# A minibinder at the surface of an archaeal 4VR domain

The target is a 4-vinyl reductase 4VR domain-containing protein from Archaea.

Target sequence: MERKIRGSILNSYMAYVTKKWGKDGKRLCMSDIGLWGEFRDGNYYQDAIRENILRWMSREKGEEYLRECGKFIVSNLGILSWLVRFADPKTLASKFPKNFSEVYSYGRMETITDKDNEIIIRLFDVNRIKESCDVWHGVCEGALSVTKTPGTVEKTKCAVDGDECCEYRIIY

Starting binder: SSPIARRARRLLEEALASEDAVRATHERYRRDNGARIPLEKFRAILEQLVREVDSMPSYAVSLLLLVVFGKAQ

The two are predicted to dock like this:
Amino acid sequence: MERKIRGSILNSYMAYVTKKWGKDGKRLCMSDIGLWGEFRDGNYYQDAIRENILRWMSREKGEEYLRECGKFIVSNLGILSWLVRFADPKTLASKFPKNFSEVYSYGRMETITDKDNEIIIRLFDVNRIKESCDVWHGVCEGALSVTKTPGTVEKTKCAVDGDECCEYRIIY
Amino acid sequence: SSPIARRARRLLEEALASEDAVRATHERYRRDNGARIPLEKFRAILEQLVREVDSMPSYAVSLLLLVVFGKAQ
Repeated sequence: MERKIRGSILNSYMAYVTKKWGKDGKRLCMSDIGLWGEFRDGNYYQDAIRENILRWMSREKGEEYLRECGKFIVSNLGILSWLVRFADPKTLASKFPKNFSEVYSYGRMETITDKDNEIIIRLFDVNRIKESCDVWHGVCEGALSVTKTPGTVEKTKCAVDGDECCEYRIIY
Repeated sequence: SSPIARRARRLLEEALASEDAVRATHERYRRDNGARIPLEKFRAILEQLVREVDSMPSYAVSLLLLVVFGKAQ
């Protein structure tokens, strides 16, 4: 299956790059990946573009920014975050696999909500590079932070290391 | 604005078109998400979403449709 991702995700990465390193940072990133112009929010693009942005960030700025970038993407919900905040976290988590399939043309997300105050997120055929794993770690942290509840996120399986999936354990 | 944003705006406007529509949307949102939020706060949030939806990233609009209206795009 062809691996594509919505331009809105790419634009969120570029918004993060711009926030951290200005318009010059964005220009250098786009130049490095060999692209010019703007991503259209609703279009689908090759996921390799996303991977190249993340490799640039890791190589040129540092691995630590990947996780922060993931958190930034979730923080970009605006007023919608209030409707997420008032909802039951486990009930919302059960909806995430469907939302994932609307944004990503590939891979699969599962959520497990069997235990109190615990949500497990599993990503199958999603992350092919460590940088993507770090971004998703940040995405999980960003989702937790929207709830305004103290908690932690631990990565417990890594597909890049040979596990069947990437697995993130959210304790809140 | 994008097609998904236009669809979301129409649904938001329909939900705000009458007191009965707001109340029905509120009850569905609370039931479907296990949420506790007063009607007037929920209404205010929907009113603000109408103003913001065209500038929201499409992945956020997709989540809005799912959370508020129980819809895939």

All structures and binding effects here are computed rather than measured, and may be mistaken.

## Helix 4 and the far end of helix 2

The first mutant changes the binder by I37L, Y59E and L64F, which on this prediction would make binding weaker. On helix 4, Y59 lies against target S8, I9, I73 and V103 and hydrogen-bonds to S12 and the backbone of I73. Glutamate keeps only I9 and V103, placing a charge beside nonpolar groups. That probably outweighs the new reach of binder F64 to target L83. The starting design remains the incumbent, the best so far.

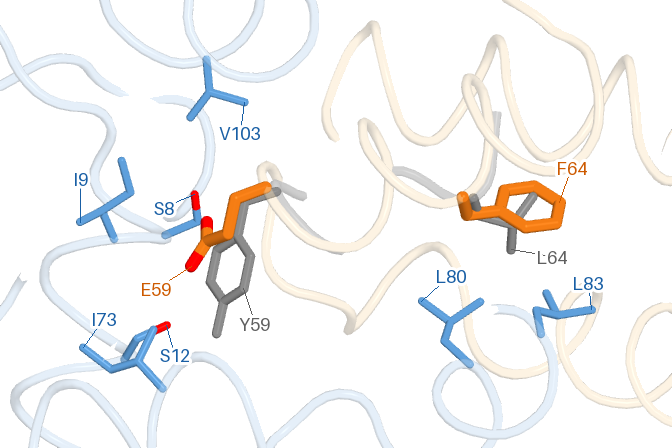
Y59E and L64F near target I9, I73, L80 and L83, with old side chains gray, new ones orange and target residues blue. Each close-up shows one of several predicted models, with close polar atoms joined by dashes; a bond that most other predictions lack is treated as absent in the text.

With D32Y, N33T and E52F, predicted affinity is lower than the incumbent's. Binder Y32 meets target L92 and K95 and hydrogen-bonds to N99, while binder T33 keeps the backbone bond to target D88. Losses elsewhere may offset the gains: binder K41, M56 and S58 give up contacts with target F86, L80 and S8, respectively.

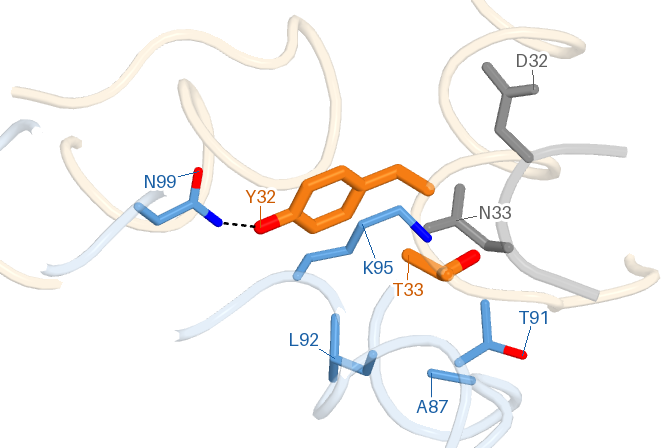
N33T and D32Y beside target A87, L92, K95 and N99.

If A35V, S58E and Y59F are applied, binding is expected to go down. Binder E58 forms a salt bridge with target R6, but forfeits serine's hydrogen bonds to target S8 and D41. Binder F59, lacking a hydroxyl, loses tyrosine's bonds too. The ion pair may be poor compensation for this polar network.

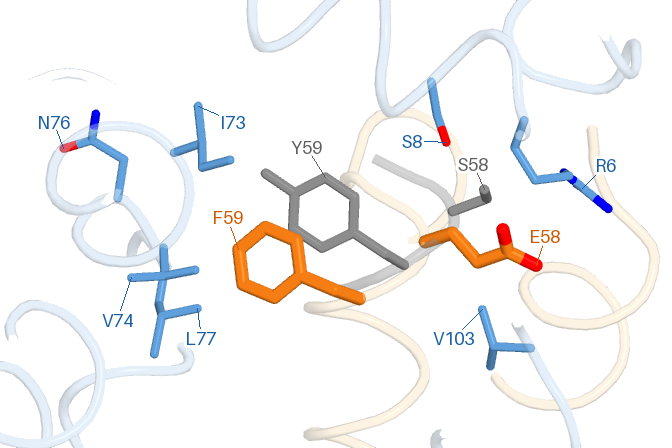
Y59F and S58E with target R6, S8, I73 and V74.

The K41H, Q48Y and Y59E mutant is predicted to bind far worse. In the incumbent, K41 touches target F86, Q48 touches target I79, and Y59 makes both polar and nonpolar contacts. The mutant cannot be placed reliably on the target, so its contacts offer no explanation.

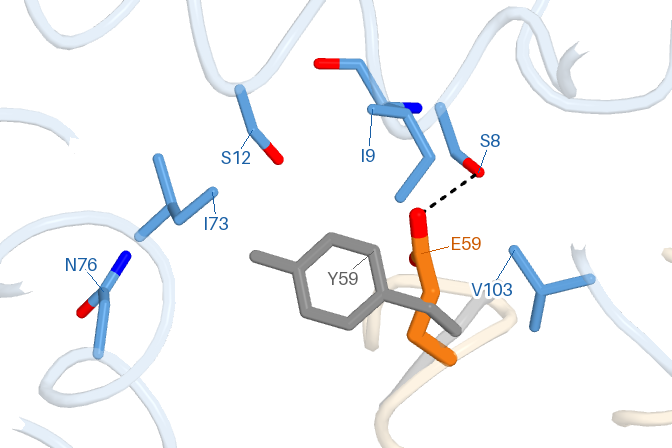
Y59E and target S8, I9, S12, I73 and V103.

On this prediction, R36L, L63Y and Q73K would make binding much weaker. Binder L63 nestles against target L77 and L80. Tyrosine leaves them for target F96 and N99 and a hydrogen bond to the backbone of L92. The original fit among leucines seems worth more than these new contacts, though the other swaps may contribute.

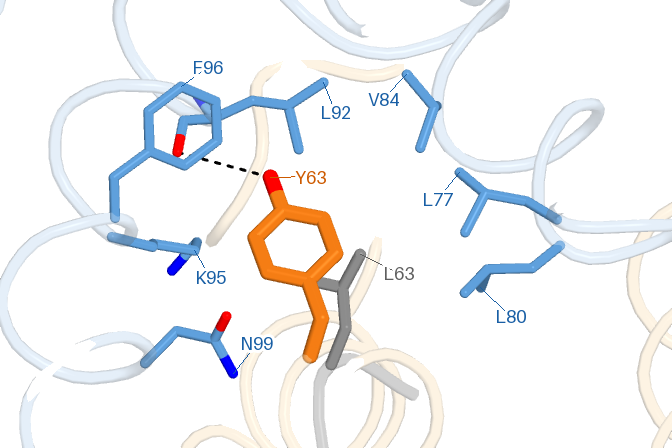
L63Y among target L77, L80, L92, F96 and N99.

## The surface around target L83 and F86

For Y29F, G34R and P57S, predicted affinity is higher than the incumbent's. Binder F29 gives up tyrosine's hydrogen bond to the backbone of target L83 and rests against both L83 and F86. The binder shifts, bringing its N33 and A35 onto target F86 and losing the backbone bond to target D88. Better cover for that aromatic ring may help, but binder R34 and S57, without steady contacts, could act through loop shape. All three swaps pass into the new incumbent.

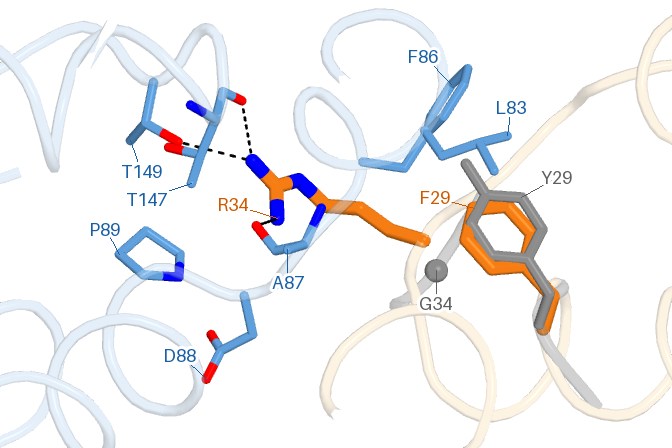
Y29F and G34R near target L83, F86 and D88, with the old binder laid onto the new pose.

If I37L, Y59T and L64W are applied, modelled binding falls sharply. In the shifted incumbent, Y59 lies against target V74 and L77 and bonds to the backbone of V74, while I37 and L64 touch target F86 and L80, respectively. Threonine may be too short and tryptophan too bulky, but no dependable pose emerges to check this.

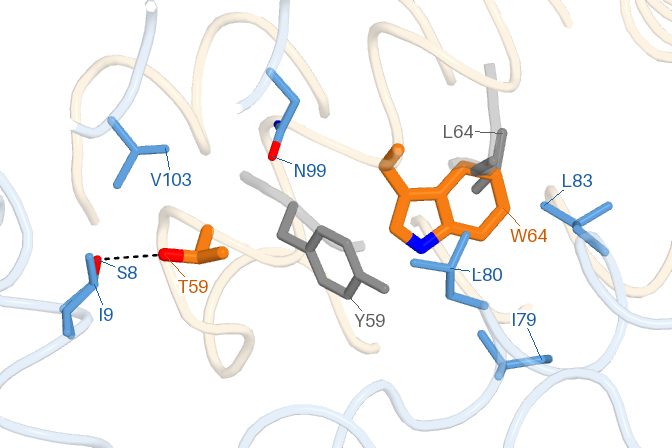
Y59T and L64W with target S8, I9, L80 and L83.

The R34H, A35L and E52Q mutant is predicted to bind much worse. Of these binder positions, only A35 has a firm contact, with target F86. Leucine might crowd that ring, although the mutant's placement is too uncertain to tell.

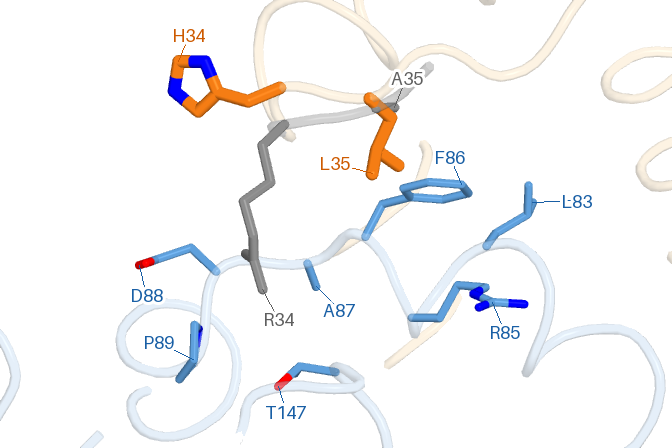
A35L and R34H near target F86, A87 and D88, with the mutant laid onto the earlier design's pose.

On this prediction, F29A, A35F and L46Q would make binding far weaker. Binder A29 loses the ring's hold on target L83 and F86, and binder F35 takes up both, along with target A87, as the pose shifts. Binder Y59 loses its bond to target V74. A ring on the loop may be no substitute for one on helix 2, and polar Q46 could also disturb the binder's own packing.

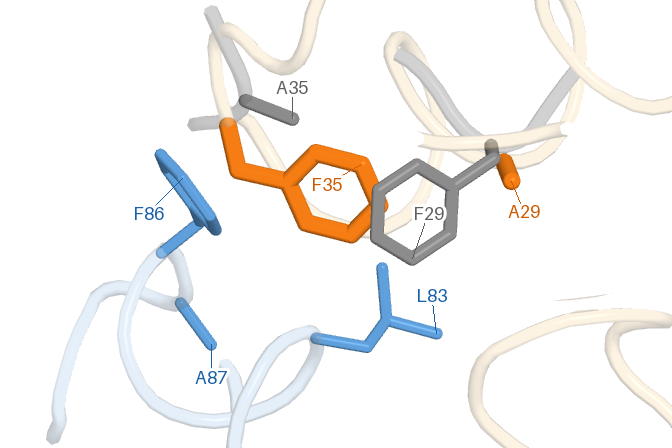
A35F and F29A beside target L83, F86 and A87, with the old binder laid onto the new pose.

## The nonpolar face of helices 3 and 4

With F42L, Q48A and V67L, computed affinity is higher than the incumbent's. Binder V67 touches target V84 and A87, whereas the longer leucine spans V84 and L92, plausibly filling that nonpolar space better. Binder A48 still meets target I79, and binder L42 only grazes target L83. The pose shifts, letting the backbone of binder D32 and N33 hydrogen-bond to target K95 and D88, respectively. No swap can be credited alone, and all three join the incumbent.

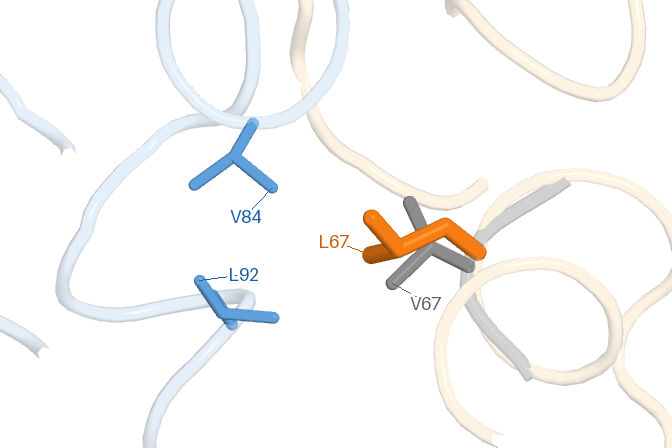
V67L with target V84 and L92, the old binder laid onto the new pose.

If R34G, I45V and Y59F are applied, binding is expected to drop steeply. Each swap thins a contact: G34 loosens the hold that arginine now has on target T91, V45 keeps target L83 but loses W82, and F59 keeps target L77 but loses V74. These small subtractions may add up.

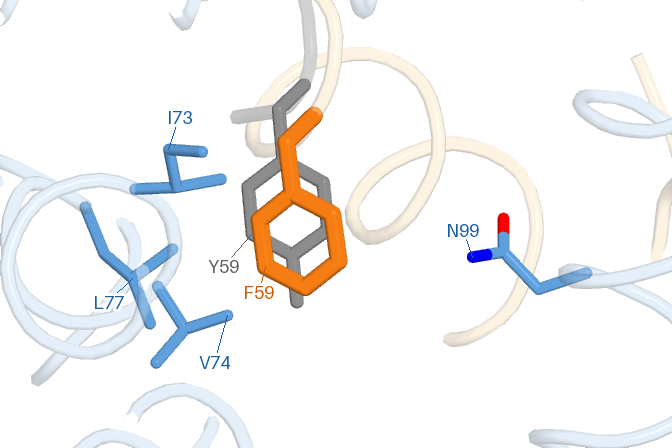
Y59F near target I73, V74, L77 and N99.

The I45V, M56F and A60G mutant is predicted to bind far worse. Binder V45 again loses target W82, though it picks up I79. Binder G60 only brushes target L77, and glycine tends to destabilize a helix. Binder F56 gains target L77, apparently without making up for these changes or for the lost bond between binder S58 and target D41.

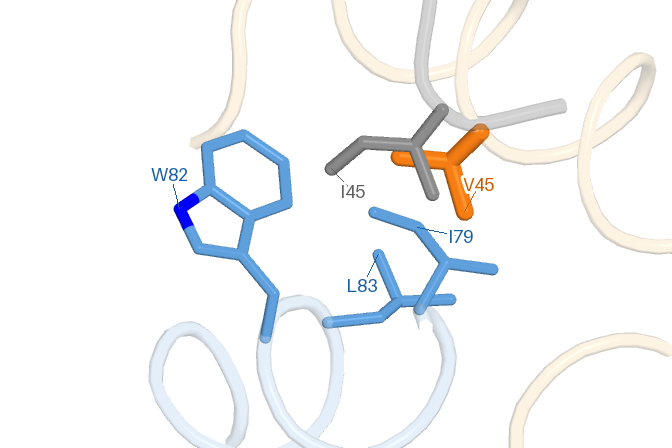
I45V beside target I79, W82 and L83.

On this prediction, E52I, A60L and L66M would make binding much weaker. Binder L60 touches target L80 as well as L77, but its neighbor Y59 loses target V74, and binder positions 48 and 52 draw back from target I79. Binder M66 keeps the contact with target K95. Extra bulk at position 60 may prop the surfaces apart.

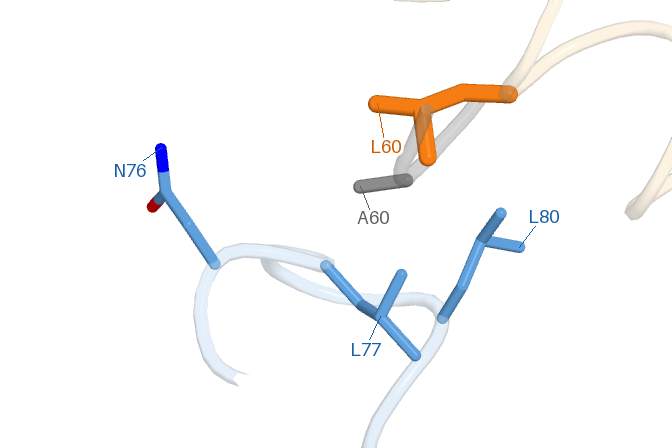
A60L with target N76, L77 and L80.

For I45V, Y59F and L63F, predicted affinity is far lower than the incumbent's. Like tyrosine before it, binder F63 leaves target L77 and L80 for F96 and N99. Binder F59 comes away from target V74 and L77, and V45 from target W82. Losing so much of this nonpolar stretch is the likely cost.

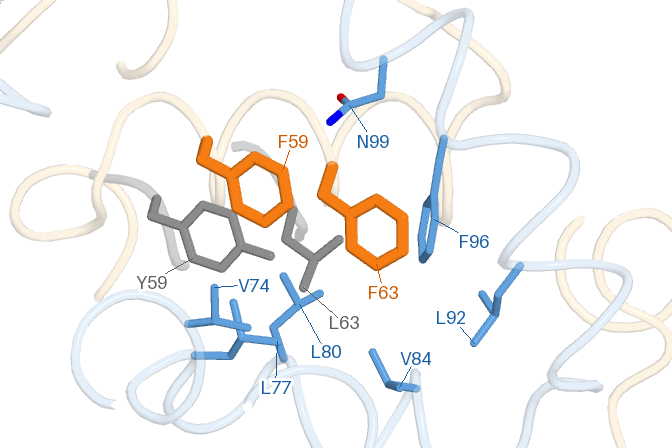
L63F and Y59F among target V74, L77, L80, F96 and N99.

If I45A, L49E and Y59V are applied, modelled binding goes down sharply. Binder A45 still touches target W82 and L83, so losing W82 cannot explain every result with a smaller residue here. Binder E49 loses target L80 and sets a charge against I79, while binder V59 loses target V74 and L77. Both changes are probably costly.

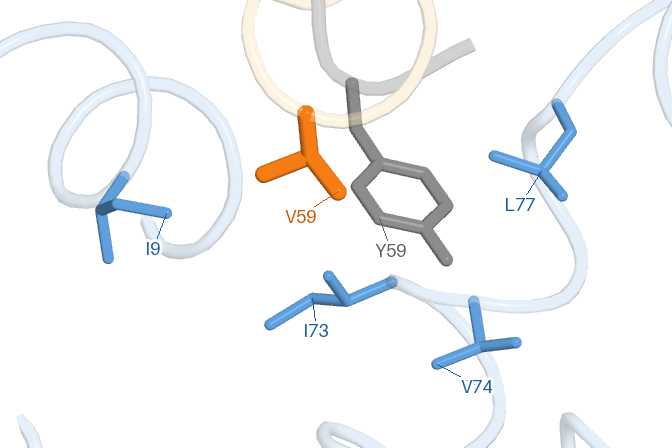
Y59V near target I9, I73, V74 and L77.

The N33D, L49F and Y59Q mutant is predicted to bind much worse. The swaps put an acid near target D88, a larger residue against target I79 and L80, and an amide where a ring meets target V74 and L77. Any could hurt, but without a trustworthy pose the cause stays open.

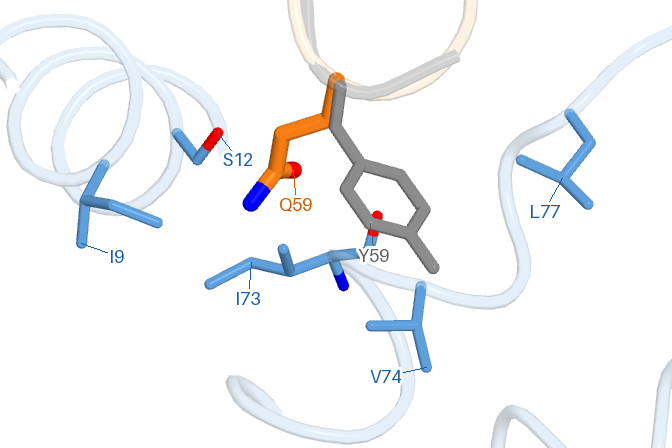
Y59Q near target I73, V74 and L77, with the mutant laid onto the earlier design's pose.

## The two ends of helix 4

On this prediction, D32E, S57E and Y59D would make binding far weaker. Binder E32 preserves the backbone bond to target K95, but binder E57 lies close to target D41, where like charges probably repel. Binder D59 trades the ring's contacts with target V74 and L77 for a hydrogen bond to S8, and nonpolar contacts lapse at binder L49, A60 and L67.

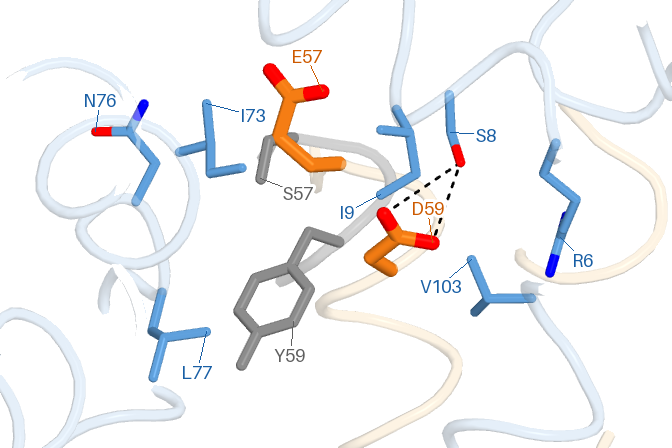
Y59D and S57E with target R6, S8, N76 and L77.

With R36H, L67F and Q73H, computed affinity is much lower than the incumbent's. Binder F67 keeps target V84 and L92 and adds K95 and F96. Binder H36 gains a backbone bond to target F86, and H73 retains the bond to target R6. Yet binder L49 and M56 both lose target L80, which suggests that local gains come at the expense of the central fit.

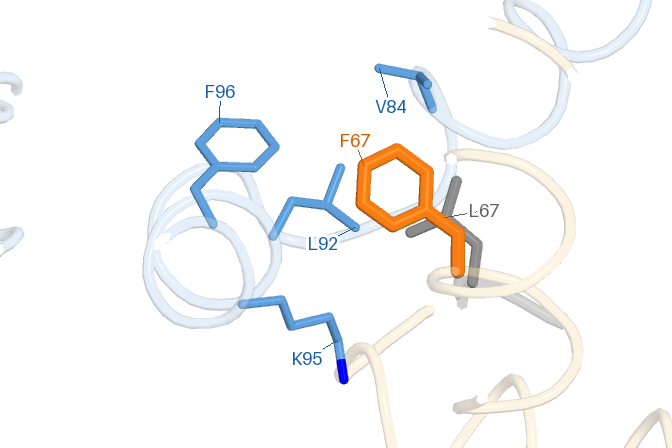
L67F among target V84, L92, K95 and F96.

## The interface as a whole

The best design by prediction is the incumbent carrying Y29F, G34R, F42L, Q48A, P57S and V67L.

Final binder: SSPIARRARRLLEEALASEDAVRATHERFRRDNRARIPLEKLRAILEALVREVDSMSSYAVSLLLLLVFGKAQ

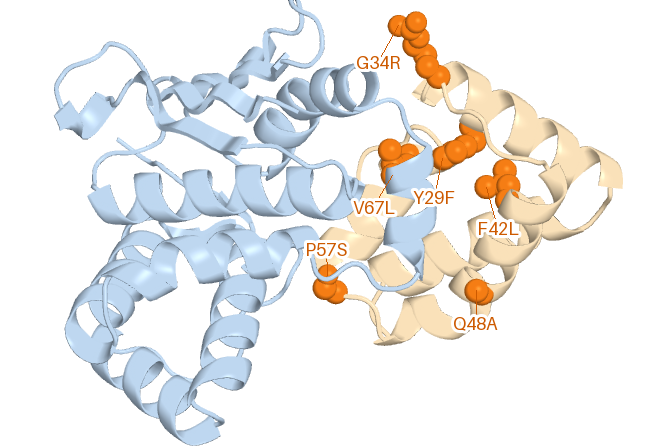
The final complex, with the target pale blue, the binder pale orange and side chains that differ from the start as orange spheres.

The predictions favor a closely fitted nonpolar cover over the target's stretch from V74 to L92. Because swaps always come in groups, each positional preference is an inference. Binder F29, A35 and I37 cover target L83 and F86 with a helical ring and modest aliphatic loop residues. Binder I45, L49, L63 and L64 supply branched aliphatic chains for target L77, I79, L80, W82 and L83, and leucine at 67 reaches target V84 and L92. Tyrosine is favored at binder position 59 and alanine at 60, since every mutant replacing either fares worse. Around this center, binder D32, N33, S58 and Q73 hydrogen-bond to target K95, D88, D41 and R6, respectively.

The predictions disfavor acids at binder positions 49, 57, 58 and 59, smaller residues at 45, and aromatic rings at 63 or 67. They favor side chains sized to preserve the packing on target L77 and L80 over those that gain new contacts at its expense.